# A three-helix minibinder against ribosome-binding factor A

The surface covered on ribosome-binding factor A from Anaerofustis combines a helix bearing leucines and glutamates, neighbouring strands with exposed hydrophobic and serine side chains, and an acid-rich helical stretch near the C-terminus. A 67-residue minibinder lies across it. All structures and effects on binding described here are computed, not measured.

Target sequence: MGYRIERVNELIKNELSLLIELELNDPRLKEAIISVVRVKATPDLKYAKVYVSVMGENNKKEEIIGVLDKAKGFLRKSIAKVLNTRNTPELIFELDNSLDYAMHIDEVLAGLDIKDDEYDR

Starting binder: SPEKERLIRRYKRIQRRAIRETREAGDPRREEAGRRAYRKFVRLAGKEPDLEKIRELFRKALQVILN

Backbone model:
Amino acid sequence: MGYRIERVNELIKNELSLLIELELNDPRLKEAIISVVRVKATPDLKYAKVYVSVMGENNKKEEIIGVLDKAKGFLRKSIAKVLNTRNTPELIFELDNSLDYAMHIDEVLAGLDIKDDEYDR
Amino acid sequence: SPEKERLIRRYKRIQRRAIRETREAGDPRREEAGRRAYRKFVRLAGKEPDLEKIRELFRKALQVILN
């Protein structure tokens, strides 16, 4: 019995967030805020869909996805170092325009005891 | 725009606090990622006239270190 899939998704999400910000040097990535919103690995760990939000100037979202796609081999290899599984999934990057993550951020802000609307007088 | 400037100042404070917490937790990779996302937020939010887009920029920048 290996990992629970939810734990694998979390590990990939956390590590990808850091790798994209710290280890990819393509200048197009410096012009946008790129966040990993969700990861959905298949139970057999063959594939992981990585949903990415891209916020920056102009409409460069597809170009940024292309940069991530070209880096997926490096990213997969780096993820393998943190996963304790026999196989590391192949990464499939997709744009995410969902607002679901906004609720998670609100929960974190509540934990920091900061609510912009309530405290900005 | 005074409203925009006030919002950006508040978001900068929140991000700096979150980054400080990663430093205090001994997480230098997350701290550095947070600082890079912070600089991107300042640059992009300064150019953005829409307050709701500034809020979204902030949420995405904070997400980098809160995963």
């Amino acid at each position: 019995m290996g990992y629970r899939i939810e734990r694998v998704n979390e590990l990939i999400k956390n590590e990808l967030s850091l790798l994209i910000e710290l280890e990819l040097n393509d200048p197009r990535l410096k012009e946008a805020i790129i966040s990993v919103v969700r990861v959905k690995a298949t139970p057999d760990l063959k594939y992981a869909k990585v949903y990415v939000s891209v916020m920056g100037e102009n409409n460069k979202k597809e170009e940024i996805i292309g940069v991530l796609d070209k880096a997926k081999g490096f990213l997969r290899k780096s993820i393998a170092k943190v996963l304790n599984t026999r196989n590391t999934p192949e990464l499939i990057f997709e744009l995410d325009n969902s607002l679901d993550y906004a609720m998670h951020i609100d929960e974190v802000l509540a934990g920091l005891d900061i609510k912009d609307d309530e405290y900005d007088r | 725009s005074p409203e925009k400037e006030r919002l950006i100042r508040r978001y900068k404070r929140i991000q700096r606090r979150a980054i400080r917490e990663t430093r205090e937790a001994g997480d230098p990779r997350r701290e550095e990622a947070g600082r890079r996302a912070y600089r991107k937020f300042v640059r992009l939010a300064g150019k953005e006239p829409d307050l709701e887009k500034i809020r979204e920029l902030f949420r995405k920048a904070l997400q980098v270190i809160l995963n």

Each trial changes the best design so far, called the reference, which is initially the starting binder. Target residues are always identified as such; all others belong to the binder.

## Trial 1: alanine in place of Glu32, asparagine in place of Leu44, threonine in place of Val64

These changes on the target: probable large impairment. No reliable binding pose emerges. In the reference, Glu32 and Leu44 of the second helix rest on target Leu22 and Ile33 respectively, while Val64 of the third helix only grazes the surface. Polar asparagine may be a poor partner for isoleucine, but its share of the loss is unknown.

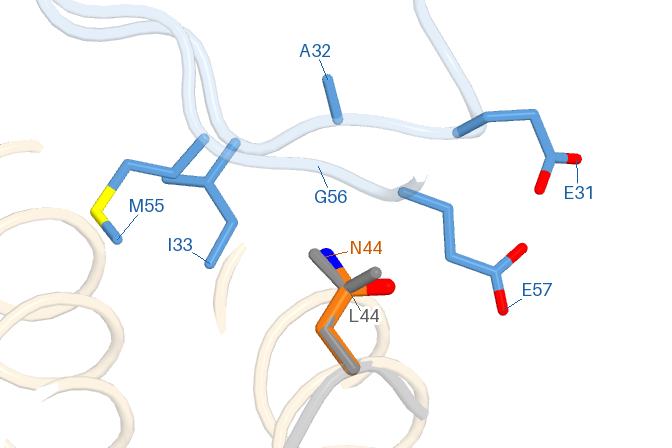
Asparagine in place of Leu44, overlaid on the reference pose near target Ile33 and Gly56, with the old side chain gray, the new one orange and target residues blue. Only one of the repeated predictions is pictured each time, with dashes for its possible hydrogen bonds; the discussion ignores those that don't recur across predictions.

## Trial 2: lysine in place of Arg29, arginine in place of Lys40, isoleucine in place of Val64

Should these changes be adopted, the target is predicted to be held far more weakly. Lys29 still touches target Leu18 and Leu22 but loses the salt bridge to target Glu15. Arg40 keeps the bridge to target Glu21, yet trades hydrogen bonds to the target backbone at Leu29 and Ala32 for one at Lys30. Ile64 remains marginal. Preserving charge apparently does not preserve the geometry these partners need.

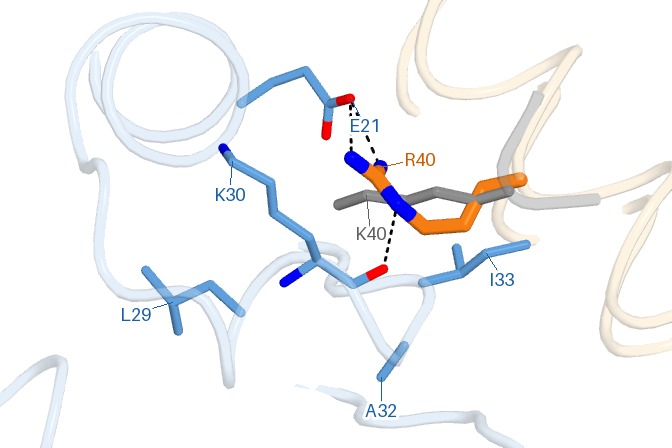
Arginine in place of Lys40, beside target Glu21, Leu29, Lys30 and Ala32.

## Trial 3: valine in place of Arg10, glycine in place of Glu56

With this pair, the binder is predicted to grip the target far worse. Arg10, in the first helix, lies against target Tyr119, whereas valine scarcely reaches target Asp117. Gly56 gives up most of the contact with target Met55. Removing a long, positive side chain from beside an acidic stretch is a plausible cause.

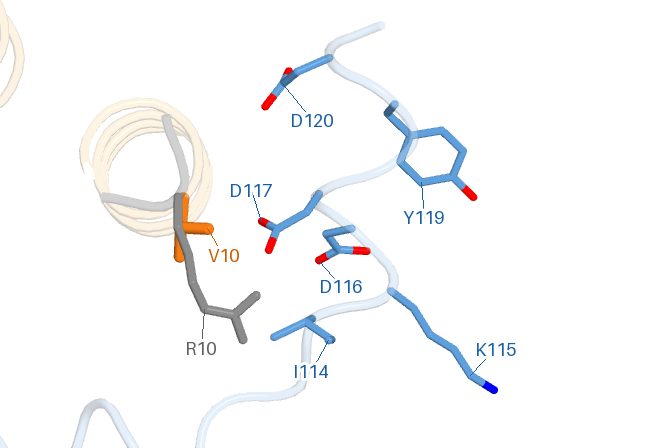
Valine in place of Arg10, near target Asp117 and Tyr119.

## Trial 4: valine in place of Glu32, serine in place of Leu57

This pair on the target: probable impairment. Val32 retains the contact with target Leu22. Leu57 covers target Ile33 and Met55 on the strands, and the small, polar serine hardly meets either. Lost hydrophobic packing likely outweighs the new hydrogen bonds from Arg17 and Lys60.

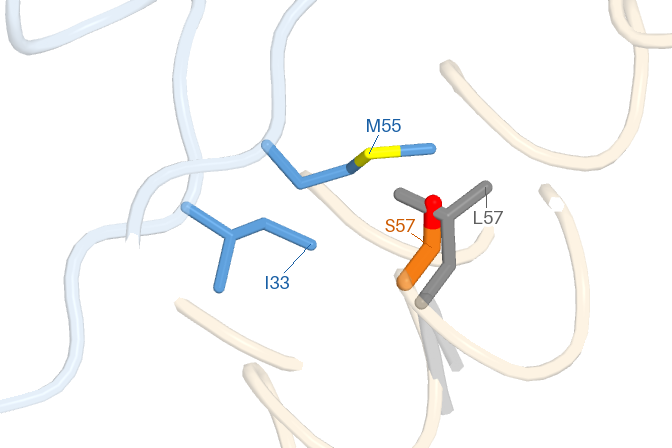
Serine in place of Leu57, facing target Ile33 and Met55.

## Trial 5: methionine in place of Arg30, glycine in place of Leu62

Should both be adopted, the target is expected to be held about as tightly. Methionine rests on target Leu18 as arginine does, suggesting that this contact needs a nonpolar stem more than a charge. Position 62 only brushes target Leu109 before and after. Neither change is kept.

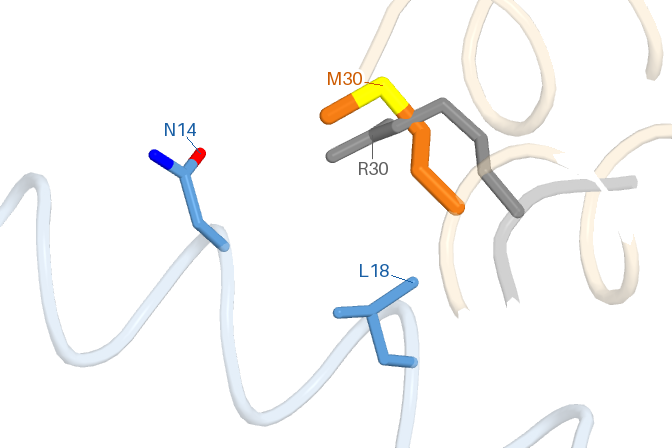
Methionine in place of Arg30, near target Asn14 and Leu18.

## Trial 6: arginine in place of Ile14, isoleucine in place of Lys40

With these changes, the modelled binder grips the target far worse. Its placement becomes uncertain. Isoleucine cannot supply the salt bridge and hydrogen bonds of Lys40, and Arg14 introduces a charge where Ile14 skims the hydrophobic target residues Leu109 and Ile114. Either could contribute.

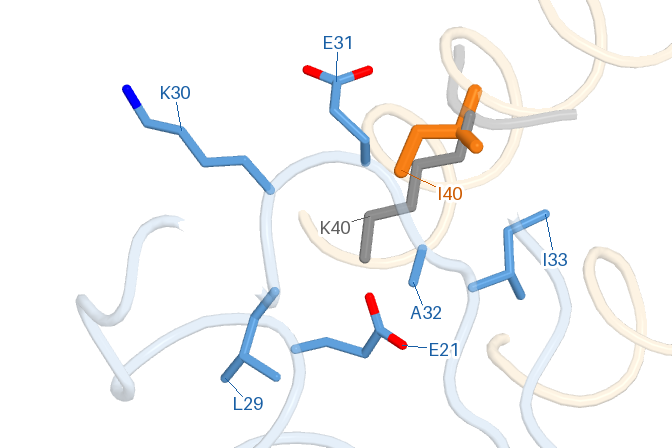
Isoleucine in place of Lys40, with target Glu21, Leu29 and Ala32.

## Trial 7: glutamate in place of Arg29, lysine in place of Arg36, valine in place of Phe41

These changes on the target: probable large impairment. The model settles on no dependable pose. Glu29 would set a negative charge opposite target Glu15, presumably turning attraction into repulsion. The variant also alters Arg36, which hydrogen-bonds to the backbone of target Glu21, and shrinks Phe41 at the edge of target Ile33.

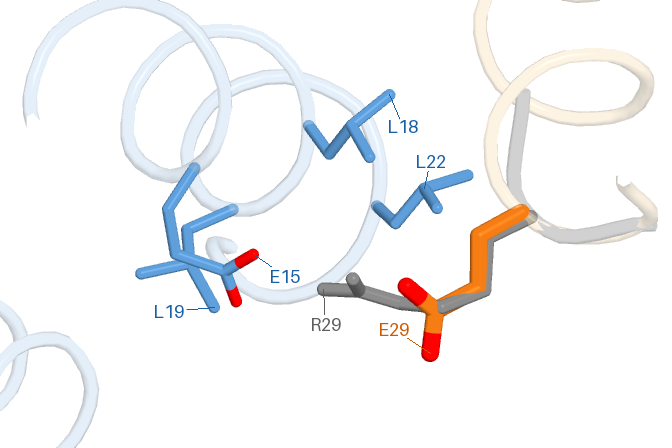
Glutamate in place of Arg29, overlaid on the reference pose near target Glu15, Leu18 and Leu22.

## Trial 8: methionine in place of Arg29, asparagine in place of Ala33

Should this pair be adopted, the target is predicted to be held far more weakly. Again the pose is unresolved. Methionine offers length but no charge for target Glu15. Ala33 sits against target Glu21 and Leu22, where a larger polar group may be hard to bury.

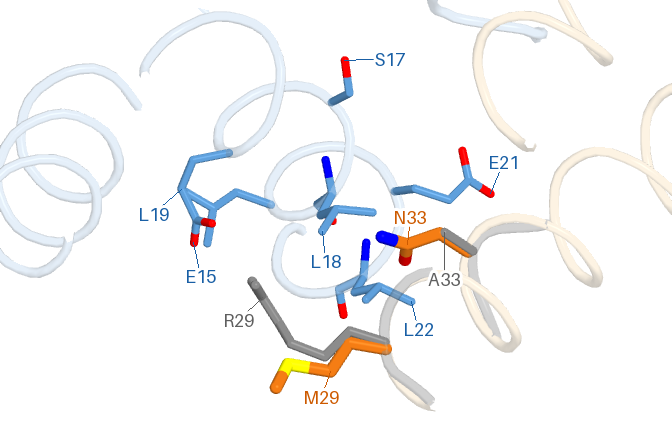
Methionine in place of Arg29 and asparagine in place of Ala33, overlaid on the reference pose near target Glu15, Glu21 and Leu22.

## Trial 9: asparagine in place of Arg29, valine in place of Ala33, arginine in place of Lys60

With these changes, the binder is computed to grip the target far worse. Asn29 loses target Glu15 and Leu18, keeping only Leu22. Val33 newly reaches target Leu18, and Arg60 adds contacts with target Ile33 and Tyr101 and a hydrogen bond to target Ser53. These gains seem unable to offset the missing salt bridge.

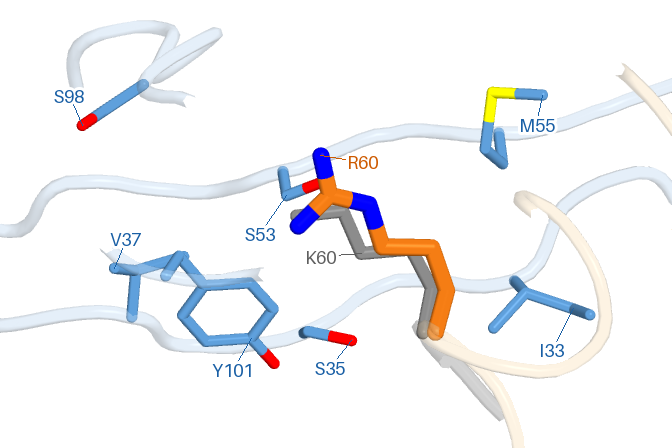
Arginine in place of Lys60, among target Ile33, Ser53, Met55 and Tyr101.

## Trial 10: valine in place of Phe58, asparagine in place of Lys60

This pair on the target: probable improvement. Val58 touches target Leu109, as phenylalanine does. Lys60 merely leans on target Ser53 and Met55, whereas Asn60 hydrogen-bonds to the target backbone at Ile33 and Ser53 and to the serine side chain. An amide can both donate and accept hydrogen bonds, which may explain the gain, although the two changes are not tested separately. Both are carried into the new reference.

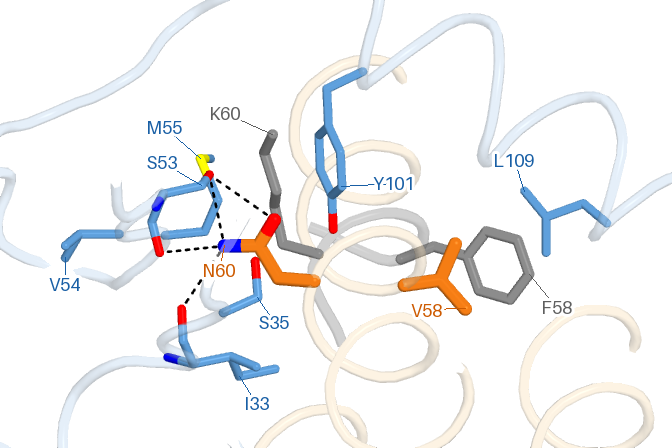
Asparagine in place of Lys60 and valine in place of Phe58, with target Ile33, Ser53, Met55 and Leu109.

## Trial 11: lysine in place of Arg36, methionine in place of Leu44, arginine in place of Leu57

Should these be adopted, the target is expected to be held far more weakly. Lys36 loses the hydrogen bonds to the target backbone at Glu21 and Leu22. Met44 keeps target Ile33 but leaves target Glu31, Ala32 and Glu57, and Arg57 leaves target Met55. The salt bridge from Lys47 to target Glu57 also disappears, so the cost is probably shared.

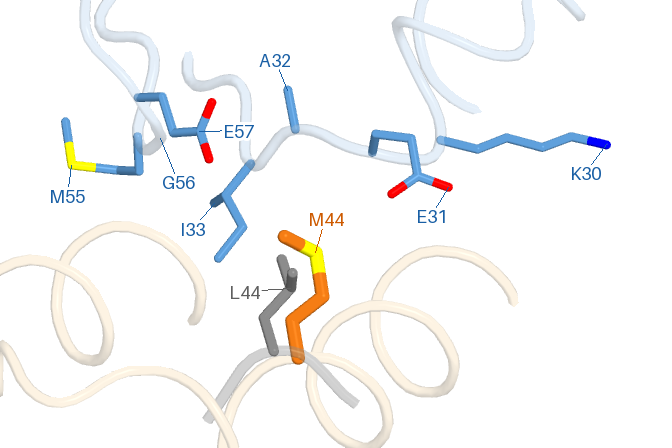
Methionine in place of Leu44, near target Glu31, Ala32, Ile33 and Glu57.

## Trial 12: glutamine in place of Lys47, asparagine in place of Leu62, leucine in place of Gln63

With these changes, the binder is predicted to grip the target far worse. Neutral Gln47 drops the bridge to target Glu57. Leu62 lies on target Leu109 and Leu112 in this reference, but asparagine makes no lasting contact. Leu63 keeps target Ser35 while losing target Tyr101 and Ile105. Together these losses suggest a loosened hold on the target's C-terminal region.

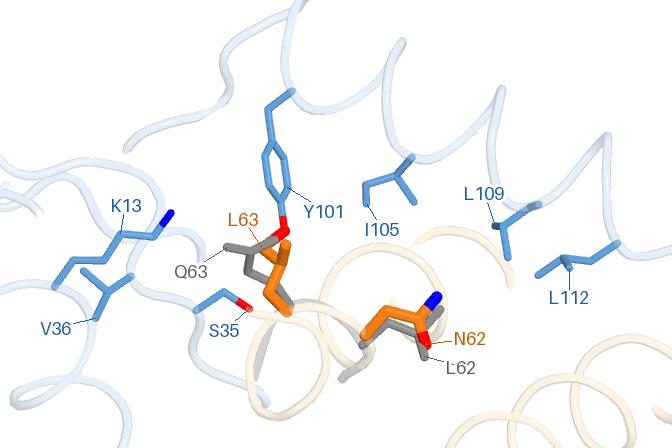
Leucine in place of Gln63 and asparagine in place of Leu62, near target Ser35, Ile105, Leu109 and Leu112.

## Trial 13: valine in place of Ala33, glutamine in place of Asn60

This pair on the target: probably a wash. Gln60 reproduces the hydrogen bonds of asparagine, consistent with the amide being what matters. Val33 adds target Leu18, while Leu57 and Ala61 slip off target Ile33. Valine's tolerance here points further toward Arg29 in trial 9. The reference stays.

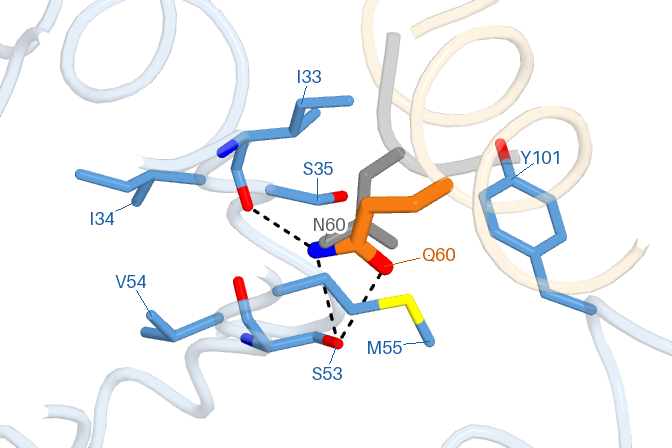
Glutamine in place of Asn60, beside target Ile33, Ser53 and Met55.

## Trial 14: histidine in place of Ala33, lysine in place of Arg36, tyrosine in place of Asn60

Should these be adopted, the target is predicted to be held far more weakly. Tyr60 lies on the target strands without the amide's hydrogen bonds, and Lys36 again forfeits its bonds to the target backbone. Bulky His33 meets target Ser17 and Leu18 but loses target Leu22. Added bulk appears a poor substitute for well-placed polar groups.

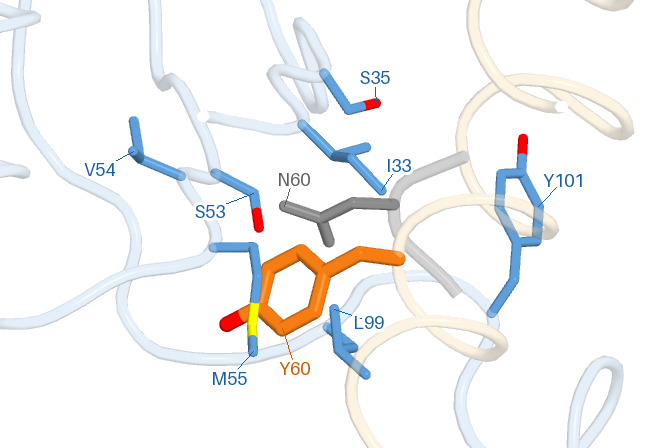
Tyrosine in place of Asn60, against target Ile33, Ser53, Val54 and Met55.

## Trial 15: glycine in place of Arg29, glutamate in place of Gln63, alanine in place of Val64

With these changes, the modelled binder grips the target far worse. It finds no trustworthy pose. Glycine removes the side chain that bridges to target Glu15. Glu63 brings a charge to a site contacting target Ser35, Tyr101 and Ile105, and Ala64 shortens a side chain touching target Glu21. Their separate effects cannot be resolved.

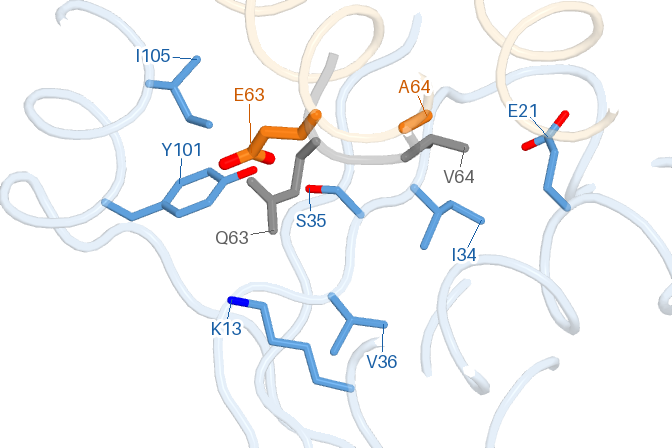
Glutamate in place of Gln63 and alanine in place of Val64, overlaid on the reference pose near target Glu21, Ser35, Tyr101 and Ile105.

## Trial 16: isoleucine in place of Tyr11, methionine in place of Arg29, lysine in place of Leu44

These changes on the target: probable large impairment. The binding mode is undefined. Tyr11 has no persistent target contact to lose, so suspicion falls on the missing charge at position 29 and the new one beside target Ala32 and Ile33.

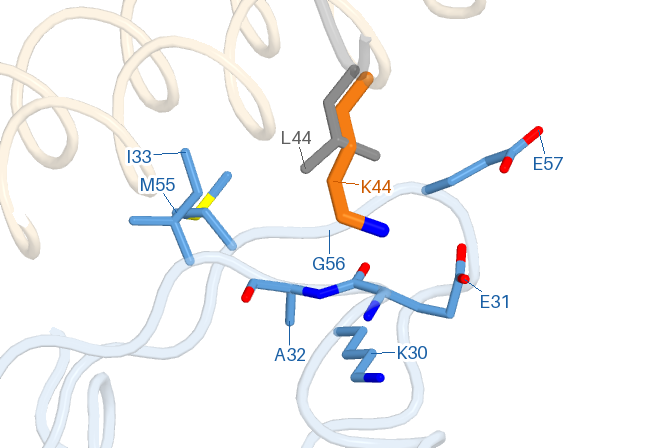
Lysine in place of Leu44, overlaid on the reference pose near target Glu31, Ala32 and Ile33.

## Trial 17: asparagine in place of Arg10, valine in place of Arg29

Should both be adopted, the target is expected to be held far more weakly. In this reference Arg10 pairs with target Asp113, which asparagine scarcely reaches. Val29 retains only target Leu18, losing target Glu15 and Leu22. Breaking salt bridges in separate regions plausibly accounts for the decline.

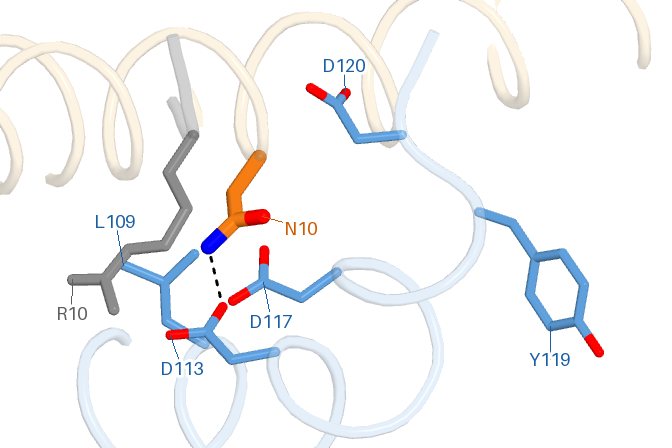
Asparagine in place of Arg10, near target Leu109 and Asp113.

## Trial 18: alanine in place of Gln15, glycine in place of Glu56, arginine in place of Val64

With these changes, the binder is predicted to grip the target better. Position 15 stays clear of the target, and Gly56 largely withdraws from target Met55. Arg64 rests on target Glu21, as valine does, with no salt bridge modelled. The contacts do not readily explain the gain, though extra positive charge may suit this acidic surface. All three changes are kept, and the presence of Gly56 suggests that losing Arg10 was the larger problem in trial 3.

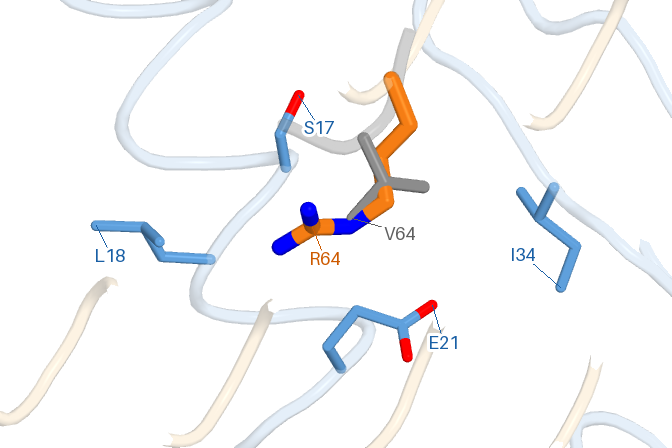
Arginine in place of Val64, near target Ser17, Leu18 and Glu21.

## The resulting design

The best design comes from trial 18 and carries Ala15, Gly56, Val58, Asn60 and Arg64. It is predicted to bind far better than the starting binder, with a confidently modelled interface.

Final binder: SPEKERLIRRYKRIARRAIRETREAGDPRREEAGRRAYRKFVRLAGKEPDLEKIRGLVRNALQRILN

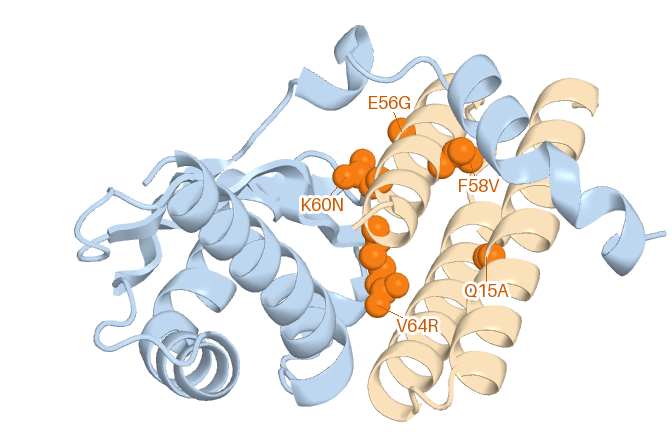
The final complex, with the target pale blue, the binder pale orange and side chains that differ from the start as orange spheres.

## What this target wants from a binder

The predictions favor positive side chains of suitable shape opposite the target's acids. Arg29 pairs with target Glu15, Lys40 with target Glu21, and Arg10 with target Asp106 and Asp113, while Arg36 hydrogen-bonds to the target backbone. Every variant altering one of these fares far worse, though always alongside other changes.

On the strands, the models favor an amide at position 60, asparagine or glutamine, bonding to target Ser53. Leucines at positions 44 and 57 cover target Ala32, Ile33 and Met55 between them. Leu62 lies against target Val108 and Leu109 in the final design, although glycine is tolerated there in the starting binder. Position 33 appears to suit a small nonpolar residue against target Leu22.

The predictions argue against neutralizing or reversing the charge at position 29, treating lysine and arginine as interchangeable, putting polar groups at positions 44 and 57, and trading the amide at position 60 for aromatic bulk.